# A helical minibinder against a Chloroflexota nucleic acid-binding protein

An arginine in a glycine-rich loop marked the binding site, lying against both of the binder's first two helices, with more arginines and lysines nearby. The target was a nucleic acid-binding protein from Chloroflexota, possibly a single domain of it, and the binder had 83 residues. Nothing was measured experimentally; all structures and binding effects were computational predictions.

Target sequence: MSRANSHIPTRTCVICRSKRPKNELLRLVKMPEGTVELDRSGRLNGRGAYICSNCDLLDDTRSNIQVHKSRLTKALKTEIDSSTLTRISKAISSQA

Starting binder: DEEIDRLLDRVQDAKDKAPPEYEKEINKLWALLQAIARTEDPRERERLIREFRRLARQIPPEVIGDFLRAAEELIEAVLRRSS

Predicted structure:
Amino acid sequence: MSRANSHIPTRTCVICRSKRPKNELLRLVKMPEGTVELDRSGRLNGRGAYICSNCDLLDDTRSNIQVHKSRLTKALKTEIDSSTLTRISKAISSQA
Amino acid sequence: DEEIDRLLDRVQDAKDKAPPEYEKEINKLWALLQAIARTEDPRERERLIREFRRLARQIPPEVIGDFLRAAEELIEAVLRRSS
């Protein structure tokens, strides 16, 4: 017997490790061809990970960029370089 | 269609947690499930379901279990809606 599902599930941001309702997070996806994209529909094919919209991926205070790369690499199971971080950060910023 | 979206979310969560050794196979199964949910032709839907199940059997049960349980619930919901 199934219950009606009326709650919003939570997910953990891989950058700041906050637990938030899924609708407050952005999904990044490693596409089958290997590129990492911002998943606007929530249905792109590939391994996904969640981040807060307010996490600054390019903040280099005390080498934070290396930590961000490492955490995303582990979550997406693919190497994340600075050009990828920059492209993703610009995509997030261009959202209204 | 709220039920279909909720079930798709469950399948996606299980897919994102799957071991990376089977990522290519799981991605193909995910694409088949989305096609199953979108297809209106009953004969084509049954063909897609057969292909999904054939490919799923190639993955060890201990790897695919959570994904398969959510996927079969989705398939059943799709079939109920189309009957």

Each mutant carried one binder mutation and was compared with the current lead, initially the starting design.

## Acidic residues facing the site

The first mutation was aspartate 13 to threonine, in helix 1, where the aspartate formed a salt bridge with the target's Arg11. The mutant's predicted binding underperformed the current lead. No reliable bound arrangement emerged, plausibly because neutral threonine could not replace the charge pair.

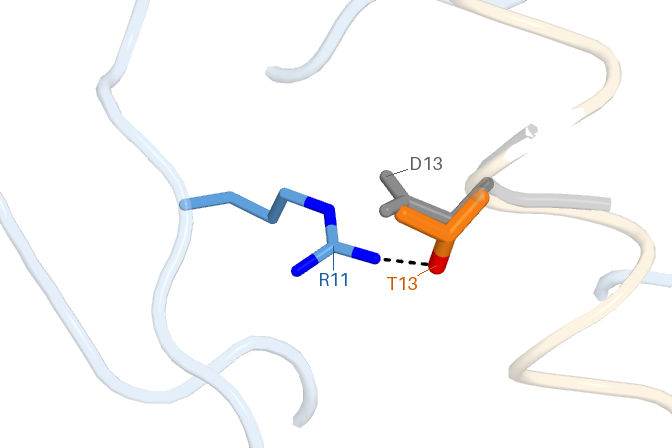
Aspartate 13 to threonine beside the target's Arg11, with the old side chain gray, the new one orange and target residues blue. Each close-up shows one of several predicted models, with close polar atoms joined by dashes; the text goes by what most predictions agree on, which may be fewer bonds.

Glutamate 23 to glutamine altered a helix 2 residue that bridged to the target's Lys30 and Arg47. Predicted affinity declined sharply. The binder could not be placed with confidence, and since glutamine is nearly the same size, the lost charge was the likely cause.

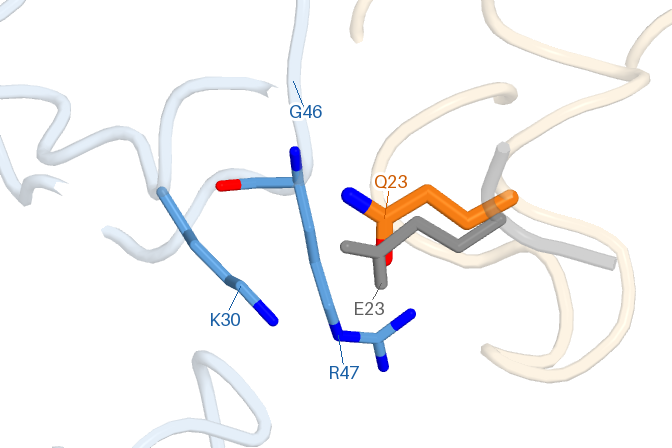
Glutamate 23 to glutamine, with the target's Lys30, Gly46 and Arg47.

Aspartate 9 to glutamine changed the helix 1 partner of the target's Lys22 and Arg43. It appeared to compromise modelled binding severely. The docking became uncertain, suggesting that those salt bridges helped anchor the helix.

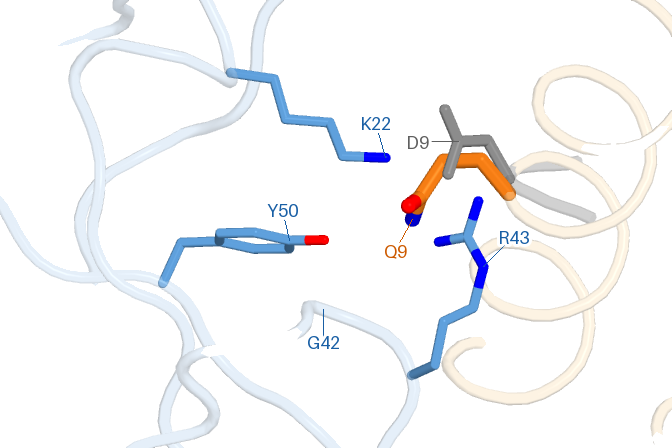
Aspartate 9 to glutamine, laid onto the earlier pose, with the target's Lys22, Gly42, Arg43 and Tyr50.

## Around the turn between helices 1 and 2

Lysine 24 to proline fell early in helix 2, where the lysine made no lasting contact with the target. The mutant outperformed the current lead in predicted binding and replaced it. Proline made no lasting contact either, so contacts did not explain the gain; stiffening the helix start or shedding positive charge may have helped.

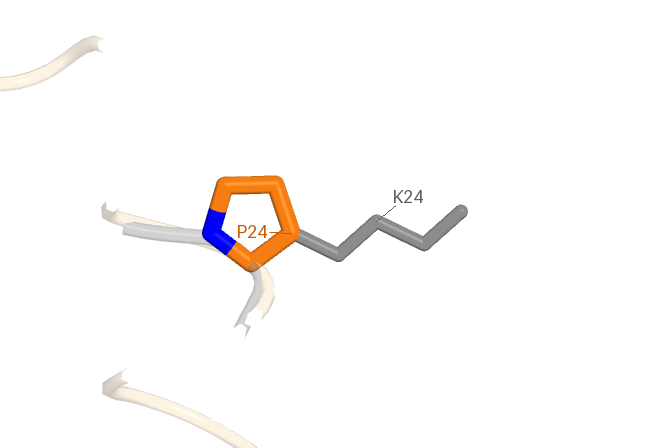
Lysine 24 to proline, with no target residue near enough to draw.

Next came aspartate 16 to asparagine. The aspartate formed a salt bridge with the target's Arg27, a backbone hydrogen bond to Arg47, and both packing and a hydrogen bond with Gly48. Computed affinity improved, and the mutation was kept. Asparagine gave up the salt bridge but retained the rest and also rested against Arg47, while the binder's Gln12 traded contact with Arg27 for a hydrogen bond to Arg43. Fit against the loop seemed to matter more here than charge.

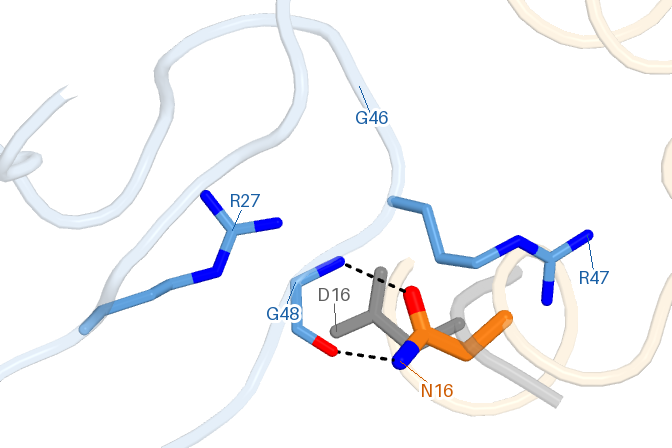
Aspartate 16 to asparagine, with the target's Arg27, Gly46, Arg47 and Gly48.

## Along the two helical faces

Aspartate 13 to glutamine revisited the salt bridge with the target's Arg11. It appeared to compromise predicted binding heavily. Glutamine merely lay against Arg11, the binder's Asp9 switched from Arg43 to Arg11, and its Leu8 and Gln12 also lost Arg43. Removing one charge apparently disturbed the neighboring network.

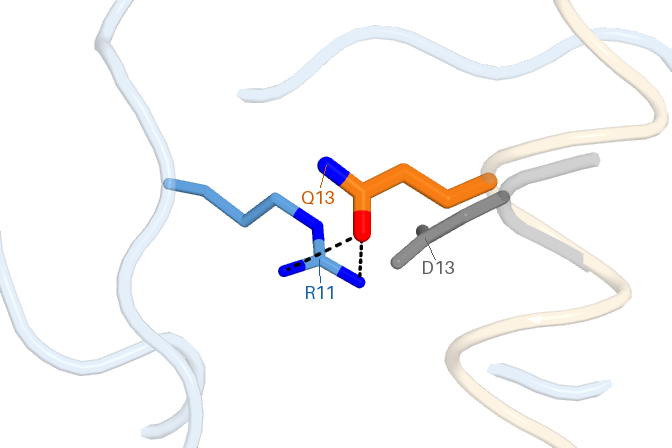
Aspartate 13 to glutamine, with the target's Arg11.

Alanine 31 to arginine enlarged a helix 2 residue that only grazed the target's Asn45. The mutant's modelled binding fell short of the current lead. Arginine likewise just brushed Asn45, leaving no explanation in the contacts, though extra positive charge may have been unwelcome near this basic surface.

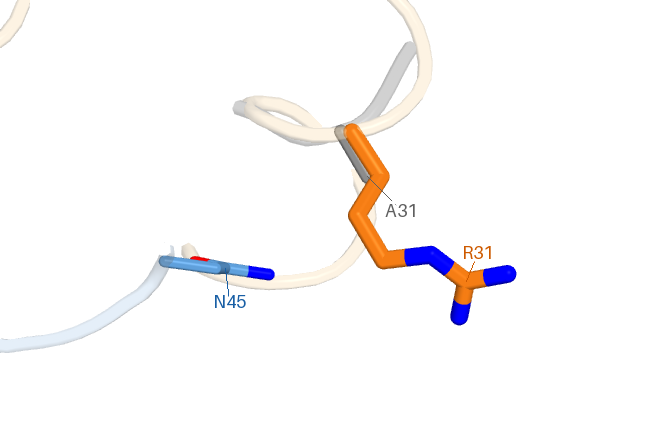
Alanine 31 to arginine, with the target's Asn45.

Lysine 15 to histidine changed a helix 1 residue that hydrogen-bonded to the target's Gly46 backbone and sat near the like-charged Arg27. Predicted affinity rose, making this the current lead. Histidine lay against Gly46, the binder's Asn27 shifted its packing from Asn45 to Pro32, and its Asn16 stopped resting on Arg47. A mostly neutral ring probably eased repulsion while still covering the loop.

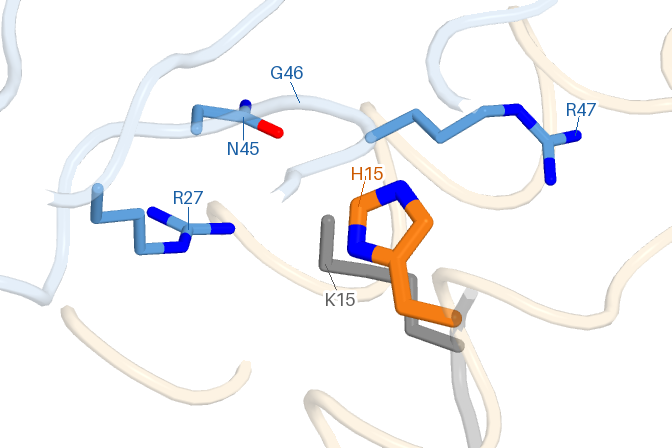
Lysine 15 to histidine, with the target's Arg27, Asn45, Gly46 and Arg47.

Aspartate 13 to glutamine was repeated with His15 present, the aspartate still paired with the target's Arg11. It appeared to weaken computed binding. Glutamine now hydrogen-bonded to Arg11, yet the binder's Leu8, Asp9 and Gln12 again lost their Arg43 contacts. A neutral hydrogen bond seemed a poor substitute for the salt bridge.

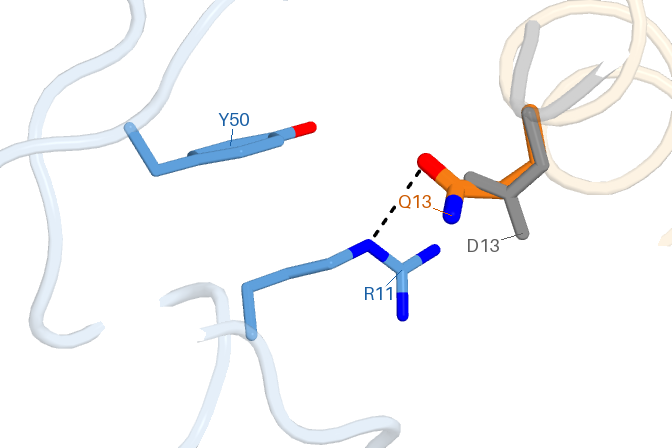
Aspartate 13 to glutamine, with the target's Arg11 and Tyr50.

Leucine 8 to tryptophan enlarged a helix 1 side chain resting against the target's Arg43. The mutant underperformed the current lead in predicted binding. Tryptophan still touched Arg43, but the binder's Asp5, Asp9 and Gln12 lost their bonds to it, with Gln12 turning to Arg27 and Tyr50. The bulky ring probably crowded out the arginine's polar partners.

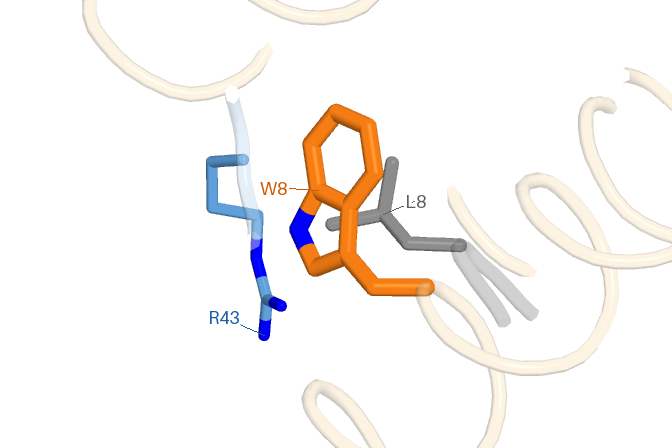
Leucine 8 to tryptophan, with the target's Arg43.

## Beside the target's Arg47

Alanine 18 to glutamate lay in the binder's connecting loop, whose backbone there hydrogen-bonded to the target's Arg47. Predicted affinity dropped steeply. No dependable complex was obtained; despite its complementary charge, the larger side chain may have distorted the turn.

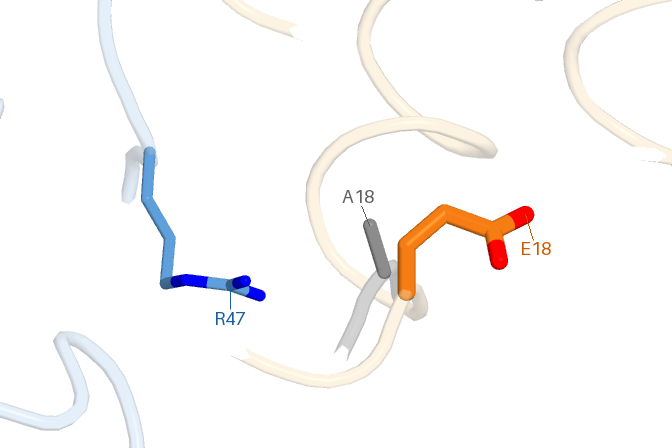
Alanine 18 to glutamate, with the target's Arg47.

Glutamate 23 to aspartate shortened the side chain that bridged to the target's Lys30 and Arg47 and leaned on the latter. It appeared to boost modelled binding and was carried forward. Aspartate kept only the Arg47 salt bridge, while the binder's His15 gained packing against Arg47 and its Asn27 against Asn45. Unlike glutamine, it preserved the charge, and its shorter reach may have let the loop settle closer.

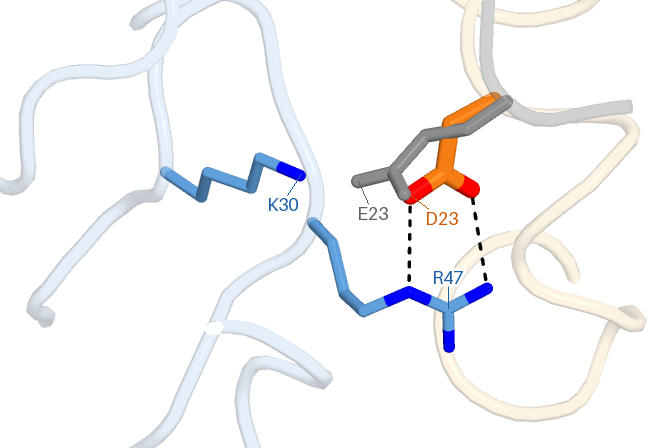
Glutamate 23 to aspartate, with the target's Lys30 and Arg47.

## Across the target's loop and Arg11

Tryptophan 30 to glutamine replaced a helix 2 ring that covered the target's Arg43 and Asn45 and hydrogen-bonded to the Arg43 backbone. The mutant's predicted binding trailed the current lead. Glutamine touched only Asn45, and although the binder's Gln34 gained hydrogen bonds to both residues, its Asn27 lost Asn45 and its His15 lost Arg47. The new bonds apparently could not make up for the broad ring.

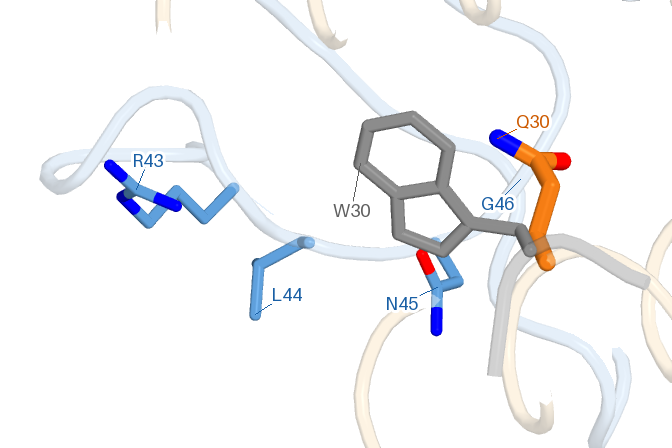
Tryptophan 30 to glutamine, with the target's Arg43, Leu44, Asn45 and Gly46.

Glutamine 12 to asparagine shortened a helix 1 residue hydrogen-bonded to the target's Arg43 and Gly42 backbone. Computed affinity declined greatly. Asparagine bonded to Arg27 instead, and the binder's Asp5, Asp9 and Trp30 lost their polar links to Arg43. Glutamine's length was probably needed to reach the loop.

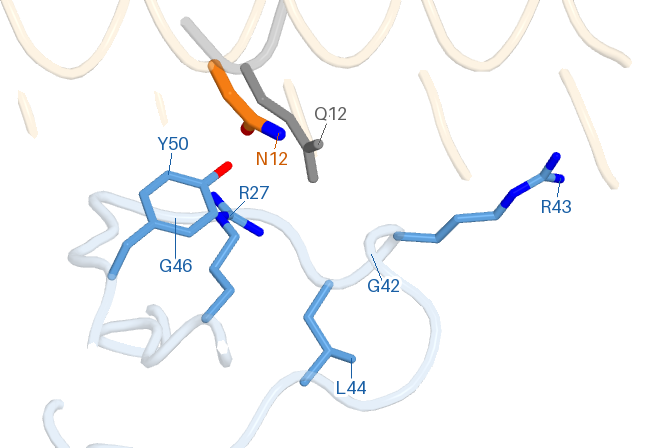
Glutamine 12 to asparagine, with the target's Arg27, Gly42, Arg43, Leu44, Gly46 and Tyr50.

Tryptophan 30 to glutamate put an acid in place of the ring on the target's Arg43 and Asn45. It appeared to compromise predicted binding badly. The binder found no convincing position, again suggesting a need for the ring, which opposite charge could not meet.

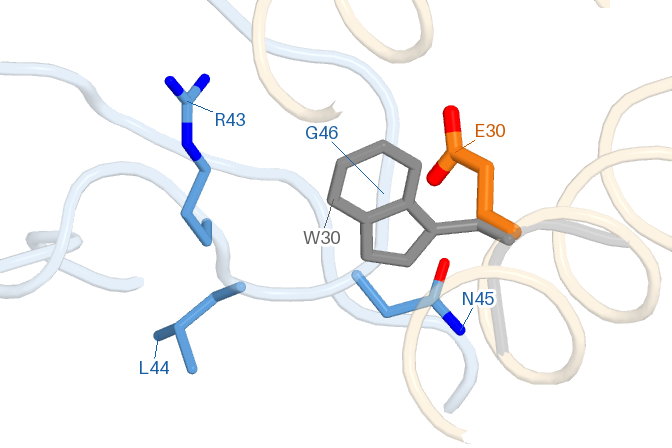
Tryptophan 30 to glutamate, laid onto the earlier pose, with the target's Arg43, Leu44, Asn45 and Gly46.

Histidine 15 to threonine changed the residue lying against the target's Gly46 and Arg47. The mutant's modelled binding fell far below the current lead. Its placement was unreliable; short, branched threonine probably could not reach the loop as lysine and histidine had, so removing charge was not enough.

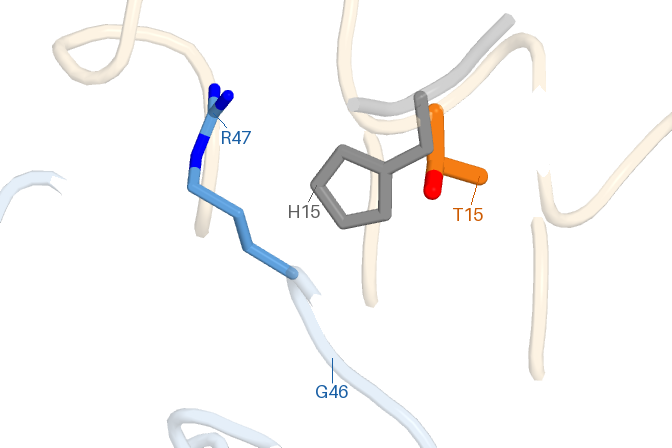
Histidine 15 to threonine, with the target's Gly46 and Arg47.

Aspartate 13 to tyrosine put an aromatic ring at the salt bridge with the target's Arg11. Predicted affinity declined steeply. No trustworthy binding mode emerged, and as with threonine and glutamine, the missing negative charge was the likely reason.

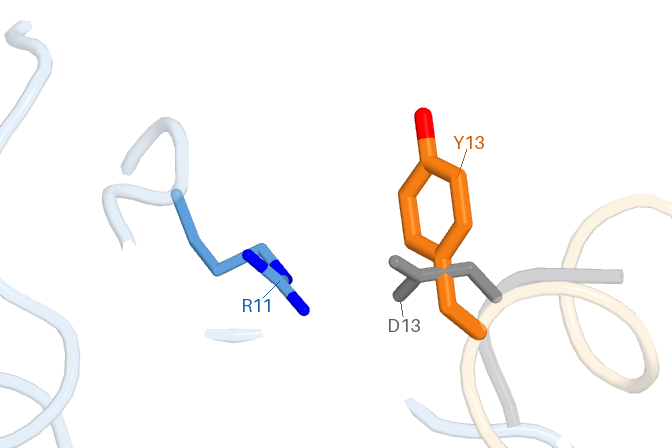
Aspartate 13 to tyrosine, laid onto the earlier pose, with the target's Arg11.

## What the target wanted

The best design combined lysine 15 to histidine, aspartate 16 to asparagine, glutamate 23 to aspartate and lysine 24 to proline. It was predicted to bind far better than the starting design, with a confidently modelled interface.

Final binder: DEEIDRLLDRVQDAHNKAPPEYDPEINKLWALLQAIARTEDPRERERLIREFRRLARQIPPEVIGDFLRAAEELIEAVLRRSS

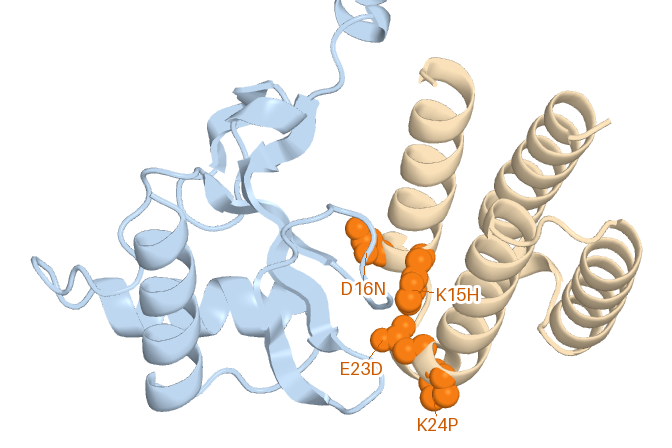
The final complex, with the target pale blue, the binder pale orange and the mutated side chains as orange spheres.

The predictions favored acids at particular binder positions: Asp9 facing the target's Lys22 and Arg43, Asp13 facing Arg11, and the short Asp23 facing Arg47. Around the target's loop they favored fit. The binder's Leu8 and the broad ring of its Trp30 lay against Arg43, its Gln12 reached Gly42 and Arg43, its His15 covered Gly46 and Arg47, and its neutral Asn16 bonded to Arg47 and Gly48. Small Ala18 and, away from direct contact, Pro24 were also preferred.

The predictions argued against neutralizing binder positions 9, 13 or 23, shrinking 12, 15 or 30, adding bulk at 8, and placing positive charge at 15 or 31. Nor did the basic surface reward acids everywhere: glutamate at 18 or 30 sharply reduced predicted binding.